Engineer: The target is a MerR family transcriptional regulator from Actinomycetes: MNDRLYSVEQVAERLGLHVRTIRNYVRDGRLNAVRIGKQYRIAQSDLEAFTGRPMPDPPDAASGPRRGEVSSIVEVEGVDRETADRVSTLLTSVSASPRPDGPPLSVRTVFDAERSRMKVVILGGLADTARMLDCLEGVLAP

The starting design is a 72-residue minibinder: SNEEEKFIQKIRKIVELLLDAIKNNGDEKAVKKVRSTLIWLIEKKADGKFSKEVVDEAKEEVEELFDEFEKQ

Predicted structure:
Amino acid sequence: MNDRLYSVEQVAERLGLHVRTIRNYVRDGRLNAVRIGKQYRIAQSDLEAFTGRPMPDPPDAASGPRRGEVSSIVEVEGVDRETADRVSTLLTSVSASPRPDGPPLSVRTVFDAERSRMKVVILGGLADTARMLDCLEGVLAP
Amino acid sequence: SNEEEKFIQKIRKIVELLLDAIKNNGDEKAVKKVRSTLIWLIEKKADGKFSKEVVDEAKEEVEELFDEFEKQ
Repeated sequence: MNDRLYSVEQVAERLGLHVRTIRNYVRDGRLNAVRIGKQYRIAQSDLEAFTGRPMPDPPDAASGPRRGEVSSIVEVEGVDRETADRVSTLLTSVSASPRPDGPPLSVRTVFDAERSRMKVVILGGLADTARMLDCLEGVLAP
Repeated sequence: SNEEEKFIQKIRKIVELLLDAIKNNGDEKAVKKVRSTLIWLIEKKADGKFSKEVVDEAKEEVEELFDEFEKQ
């Protein structure tokens, strides 16, 4: 099972709790979360650790309108600061584009200069995510 | 040469992916940053591999694609 990221709203819906309650759990450190731009995301493994139970996708999601949101983490080694800065600028510029018919595209990059390692976190619709990964592969290829 | 043509085609593919990703973007500042990064990318990928003429051809390809994009 992939370690999927969920929004605070999705977690609240899945647990039958108010969004404010989930935000309190995150604030208090009771529920592990990462902040990506202005959004919090909760890994499925952290959600399962918090509840102590497996948390498969709910069945009623299959009966309503399809919602395709993808959470992706790319870790890249051998990246110098200039490349990391350029990739960050590129992805941030792309993510600012309006997406009226789908989920917003959010991107965060973290650069570890000592290890020459970059982490890229991409939250968006399926097509947008596939395009961003294809673009990253092209930009980072030798 | 065949290697030079492959380089130009790689650049074109990346440009087309990025232009599609920003096709609804009216922010000229974001479009300029994407273009600037692509020019940088051409130089980085060509360094030590291709002549200035090949680099200039790739840059011209980028500019043509952006000109077409901005006319839409």

How does it sit?

Analyst: All structures and binding effects here are computed estimates, untested by experiment. Binder helix 1 lays I14, L17, L18, A21 and I22 against target L90, V94 and the helix running from R131 to G138, while its K13 and D20 form salt bridges with target D134 and R131. Binder helix 2 follows the target from E82 to S93, with its K44 pairing with target D80 and its K45 hydrogen-bonding to the backbone near the target's C-terminus.

Engineer: Taking this as the parent, does L18Y retain, exceed or fall short of its binding?

Analyst: It falls short in the prediction. The helix 1 leucine rests on target L90 and C135. Tyrosine hydrogen-bonds to the L90 backbone and reaches V94 and M132, but leaves C135, and the binder shifts. The ring may be too bulky to fit without that movement.

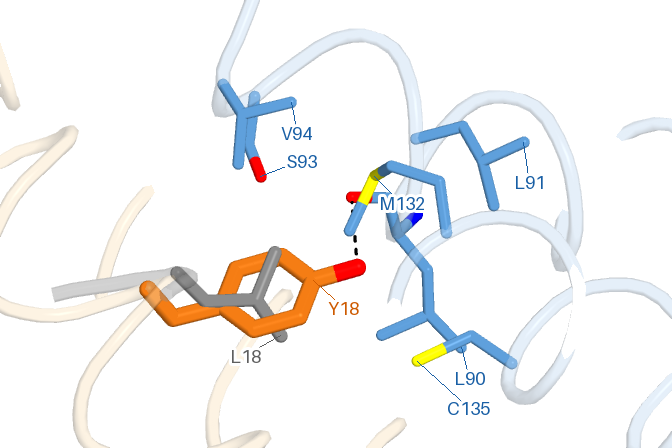
L18Y near target L90, V94, M132 and C135, with the old side chain gray, the new one orange and target residues blue. Here and below, any dashes link polar atoms that lie close in one sampled model; a bond that most other predictions lack is treated as absent in the text.

Engineer: What happens to affinity with K13R and K45R?

Analyst: Predicted affinity falls. On helix 1, R13 switches its salt bridge from target D134 to E137. On helix 2, R45 keeps the backbone hydrogen bonds but no longer packs against target V139. Keeping the charge does not guarantee the same fit, though either substitution could be responsible.

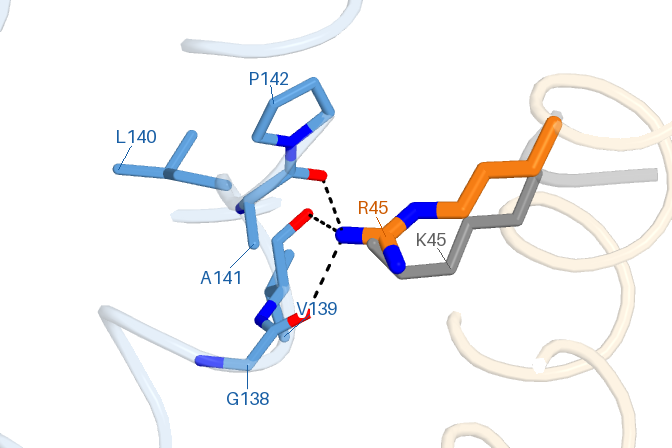
K45R beside target G138 through P142.

Engineer: Is D20N a neutral change?

Analyst: No, it is predicted to be detrimental. The helix 1 aspartate pairs with target R131, which asparagine only grazes. The shape is similar but the charge is gone, so the cost is probably a lost salt bridge with nothing to replace it.

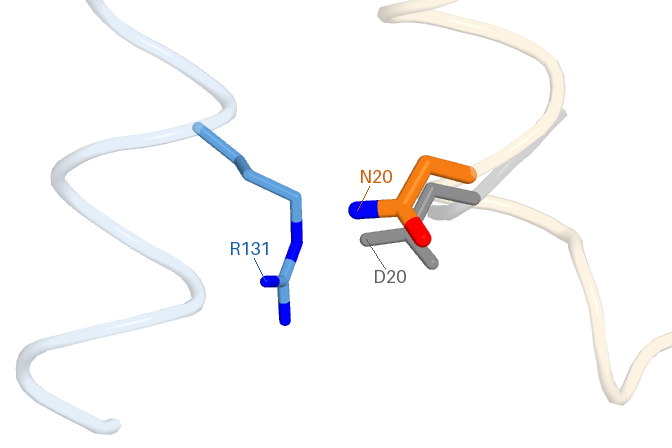
D20N beside target R131.

Engineer: Any binding penalty from L18Q, A21W and W40S?

Analyst: Yes, a predicted penalty. On helix 1, Q18 hydrogen-bonds to the backbone of target L90 but gives up C135, while W21 extends its reach from R131 to V94 and M132. On helix 2, S40 trades tryptophan's broad cover of target E82, T83 and R86 for a hydrogen bond to R86. The lost packing may outweigh the gains.

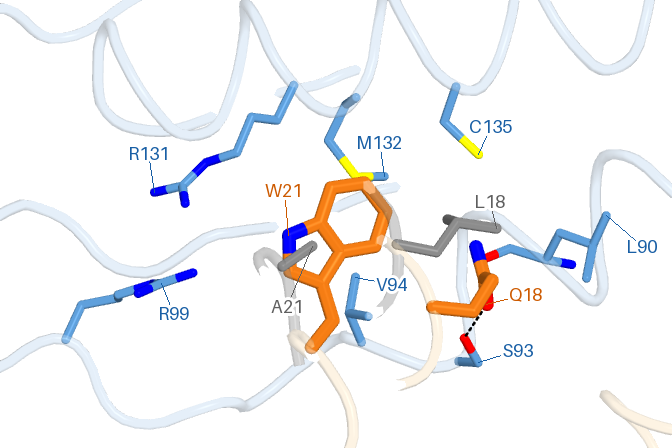
A21W and L18Q among target L90, V94, R131, M132 and C135.

Engineer: How would you tag V34M: better, worse or tie?

Analyst: Roughly a tie in predicted binding, so the parent stays. Valine on helix 2 touches target L90, and methionine adds S93 and V94. There seems to be room for a longer side chain, but little reward.

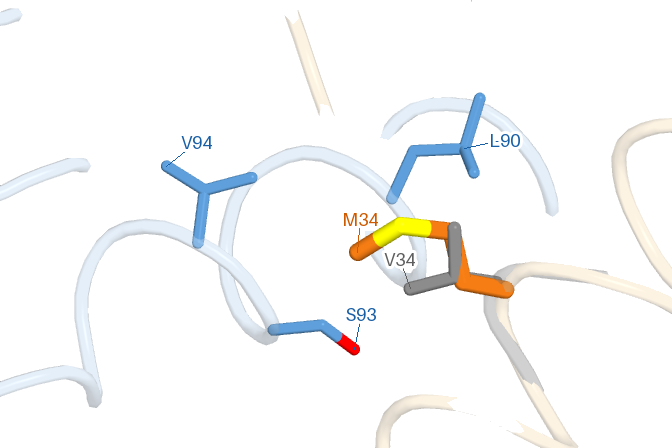
V34M against target L90, S93 and V94.

Engineer: Does K44R with K45R match the parent, beat it or fall short?

Analyst: It is expected to fall short. On helix 2, R44 keeps the salt bridge to target D80 and adds a hydrogen bond to T83. R45 loses target V139 and leans on A141 instead. Both mutants carrying K45R lose ground, which casts suspicion on it, but it never appears alone.

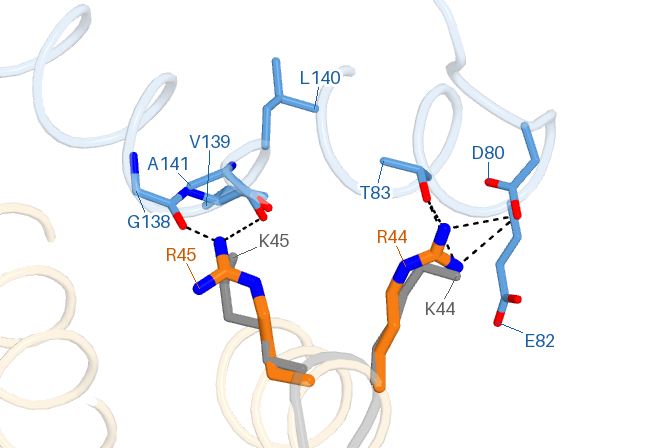
K44R and K45R near target D80, T83, V139 and A141.

Engineer: What do K10R, D20Y and K23R do to affinity?

Analyst: Predicted affinity rises, and this mutant becomes the parent. Y20 on helix 1 replaces the salt bridge by packing against target R131, and aromatic rings generally sit well on arginine. Position 10 on helix 1 and loop position 23 go from faint contacts to no steady ones, while binder N24 gains target P98. The tyrosine is a plausible contributor, but it is not isolated.

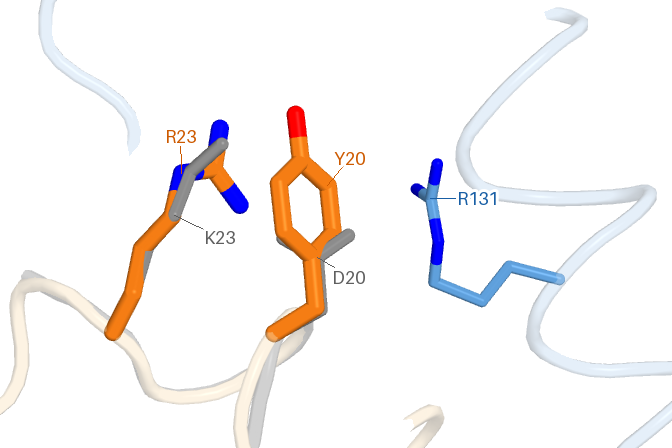
D20Y and K23R, with target R131.

Engineer: Are L17T, K33E and W40Q neutral together?

Analyst: No, they are predicted to be severely detrimental, and no reliable bound arrangement emerges. In the parent, L17 on helix 1 covers target R131, D134 and C135, while K33 and W40 on helix 2 cover T89 and the surface around T83. Losing large nonpolar side chains on both helices probably removes too much support.

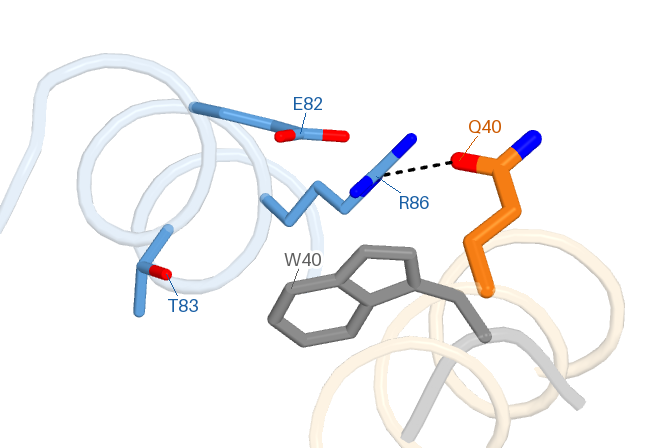
W40Q with target E82, T83 and R86.

Engineer: Is there a penalty for L18Y with W40L?

Analyst: Yes, a large predicted one, and the binder's placement is uncertain. L18Y already costs binding alone in the starting design. Here leucine also replaces the helix 2 tryptophan, and it can neither hydrogen-bond to target E82 nor cover as much surface, which may compound the damage.

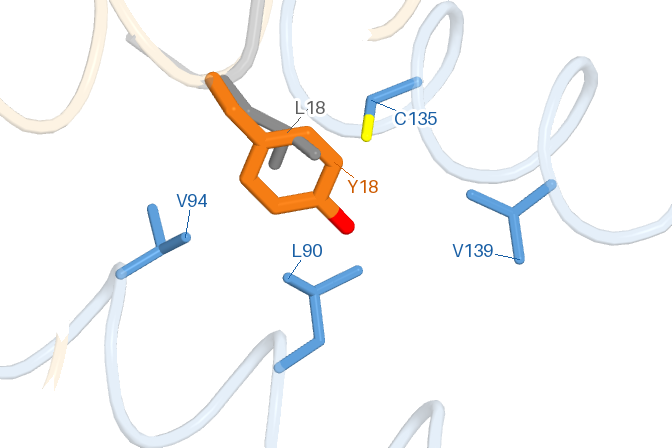
L18Y with target L90, V94, C135 and V139.

Engineer: Better, worse or tie for N24Y with T37I?

Analyst: Far worse in the prediction. The parent's loop residue N24 rests on target P98, and its T37 on helix 2 rests on L90. Both replacements are bulkier and might crowd those spots, but the mutant finds no convincing placement, so there are no new contacts to judge by.

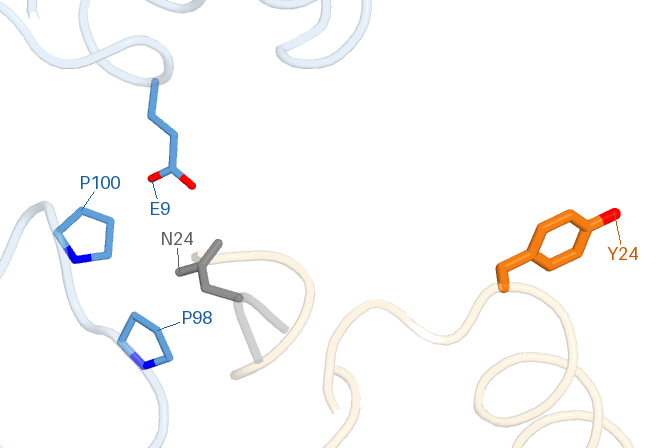
N24Y with target E9, P98 and P100.

Engineer: Do L17W, V34L and K44P retain, exceed or fall short of the parent's binding?

Analyst: They fall far short of its computed binding. The binder shifts, and W17 on helix 1 leaves target D134 and C135 for V94 and M132, while binder Y20 loses target R131. On helix 2, L34 still touches target L90, but P44 loses D80 and T83. Proline also tends to disrupt helices, so both bulk and backbone strain are suspects.

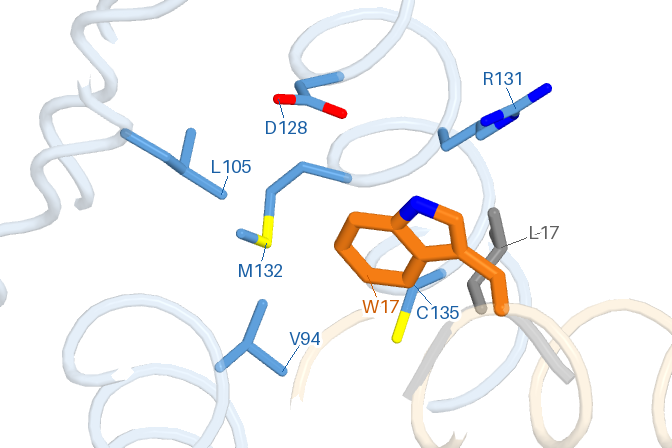
L17W among target V94, D128, R131, M132 and C135.

Engineer: What happens to affinity with L18A, N24D and K71A?

Analyst: Predicted affinity falls sharply. A18 on helix 1 gives up target L90 and C135, probably leaving a hollow in the interface. Loop residue D24 only brushes target S97 and P98, and position 71 on helix 3 has no steady contact either way. Binder K44 also loses its salt bridge to target D80.

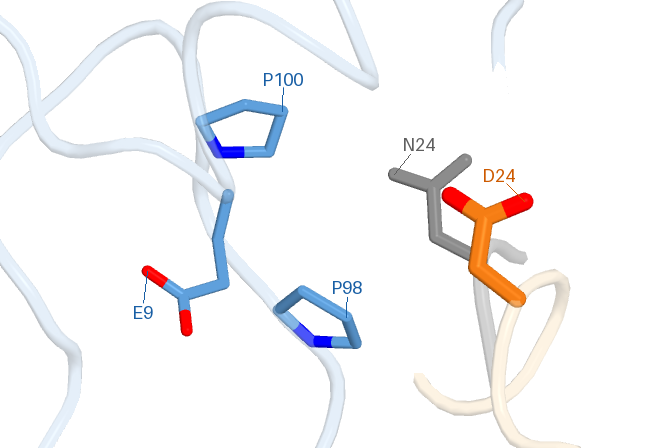
N24D near target E9, P98 and P100.

Engineer: Is K45N neutral for binding?

Analyst: No, it is predicted to be beneficial, and it carries forward into the new parent. The helix 2 lysine reaches target G138, V139 and A141, whereas asparagine keeps just the hydrogen bond to the A141 backbone. Binder R10 now packs against target G138 and A141, so the shorter side chain may be making room for it.

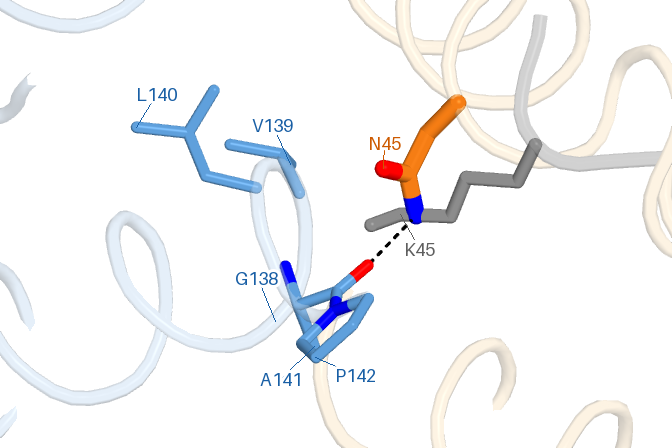
K45N beside target G138 through P142.

Engineer: Any binding penalty from Q72Y?

Analyst: Yes, a heavy predicted penalty. This is the binder's last residue, and neither version touches the target steadily. Elsewhere, binder R10, L17 and I22 lose target A141, C135 and S97 respectively, but the contacts do not explain why this substitution has such an effect.

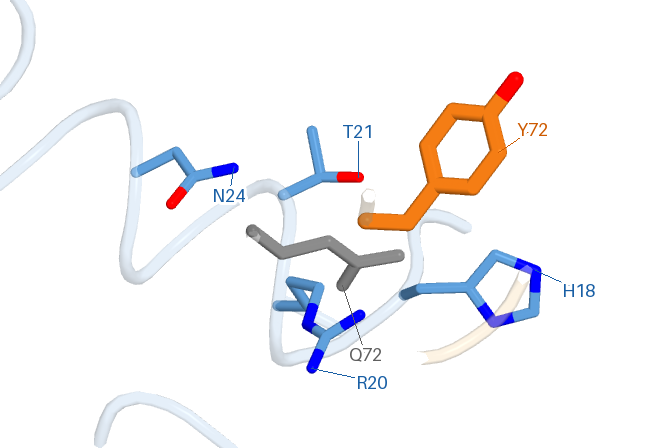
Q72Y, with target H18, R20, T21 and N24.

Engineer: How do you tag T37I by itself?

Analyst: Worse, as modelled. Both residues on helix 2 touch target R86, T89 and L90, but binder R10, I14 and L41 lose target G138, V139 and R86 respectively. The larger side chain may disturb the seating of its neighbours, so greater hydrophobicity is not automatically useful.

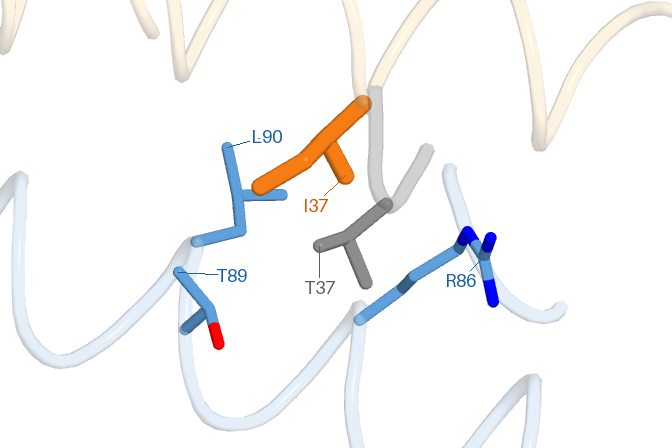
T37I against target R86, T89 and L90.

Engineer: Does I14V with K49R match, exceed or fall short of the parent?

Analyst: It exceeds the parent's predicted binding and takes its place. V14 on helix 1 keeps target G138 and releases V139. Loop residue R49 still packs on target P142 and adds a hydrogen bond to its backbone. Binder R10 also gains backbone hydrogen bonds to target G138, A141 and P142. Holding the target's tail may explain the gain, though neither substitution can claim it alone.

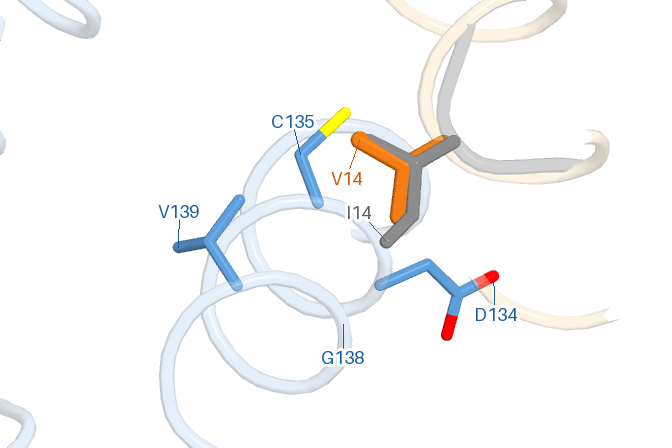
I14V near target D134, C135, G138 and V139.

Engineer: Where does affinity go with Y20D and A21G?

Analyst: Predicted affinity drops steeply. On helix 1, D20 restores the salt bridge to target R131 at the expense of ring packing. Alanine 21 only skims the target, and glycine forms a backbone hydrogen bond to target R99 but may loosen the helix. Nearby binder residues also lose their hold on target S97 and P100.

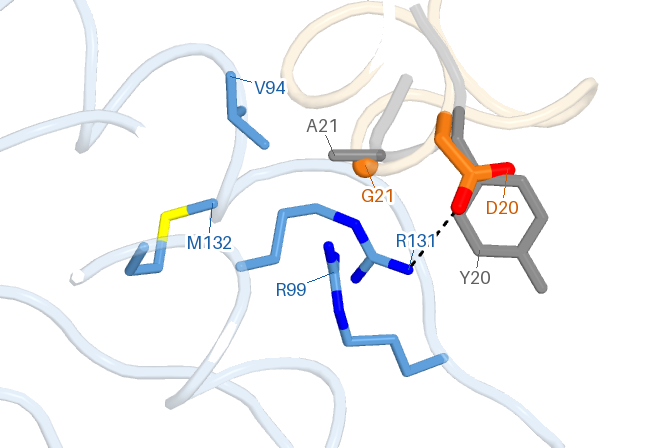
A21G and Y20D near target V94, R99, R131 and M132.

Engineer: Are A21L, N25S and G26D neutral as a set?

Analyst: No, the prediction is a benefit, and this is the new parent. Where alanine made only light contact, L21 on helix 1 packs against target V94, D128, R131 and M132, and its backbone hydrogen-bonds to R99. In the loop, S25 gives up the hydrogen bond to target S97, and position 26 still has no steady contact. Filling that partly nonpolar hollow is the likeliest reason, though it is not isolated.

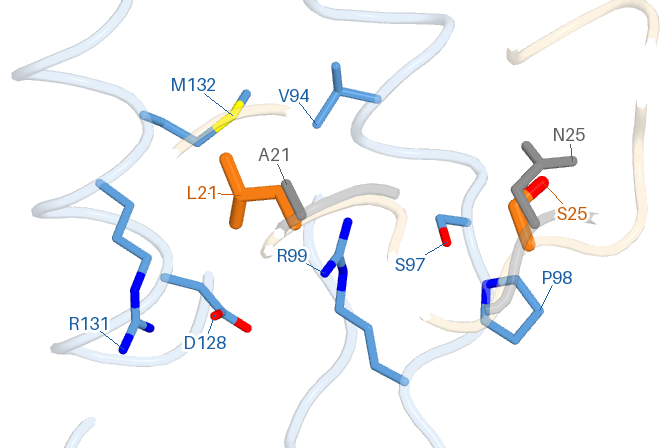
A21L and N25S among target V94, S97, R99, D128, R131 and M132.

Engineer: Any penalty from I22Q, N24D and K33R?

Analyst: Essentially none is predicted, and no bonus either, so the parent stays. Q22 on helix 1 keeps target V94 but loses S97, loop residue D24 moves from target P98 to P100, and R33 on helix 2 adds a hydrogen bond to target S93. These positions may be tolerant, or the effects may cancel.

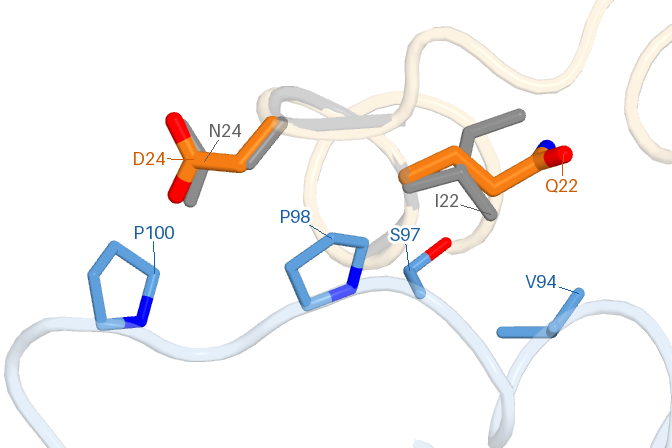
N24D and I22Q near target V94, S97, P98 and P100.

Engineer: Which design is best overall?

Analyst: The one carrying K10R, I14V, D20Y, A21L, K23R, N25S, G26D, K45N and K49R: SNEEEKFIQRIRKVVELLLYLIRNSDDEKAVKKVRSTLIWLIEKNADGRFSKEVVDEAKEEVEELFDEFEKQ

Its interface is modelled confidently, and its predicted binding is far better than the starting design's.

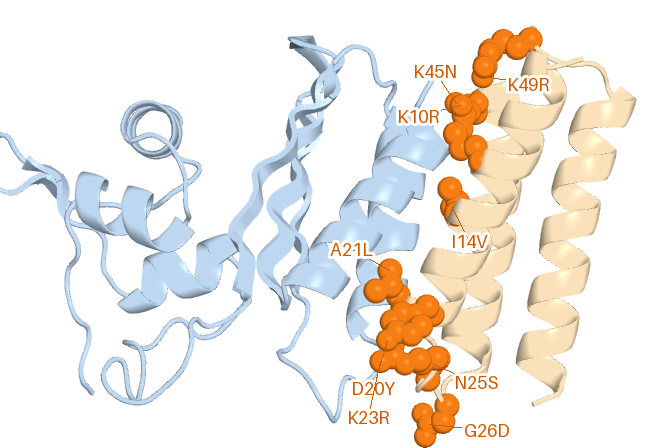
The final complex, with the target pale blue, the binder pale orange and side chains that differ from the start as orange spheres.

Engineer: So what does this target want from a binder?

Analyst: The predictions favor medium-sized nonpolar side chains in the centre, with binder L17, L18 and L21 covering target L90, V94, R131, M132 and C135. Binder position 20 seems to need a real interaction with target R131, and the best design uses tyrosine. Along helix 2, the favored set is a compact T37, broad packing from W40 and L41, and a positive K44 facing target D80. At the target's tail, the predictions favor a short polar binder N45, with R10 and R49 donating hydrogen bonds to the backbone and a small V14 alongside.

They disfavor tyrosine at binder position 18 or 72, asparagine at 20 and isoleucine at 37. On weaker evidence, from combined substitutions, they also argue against shrinking binder residues 17, 18 or 40, and against tryptophan at 17, glycine at 21, proline at 44 and arginine at 45.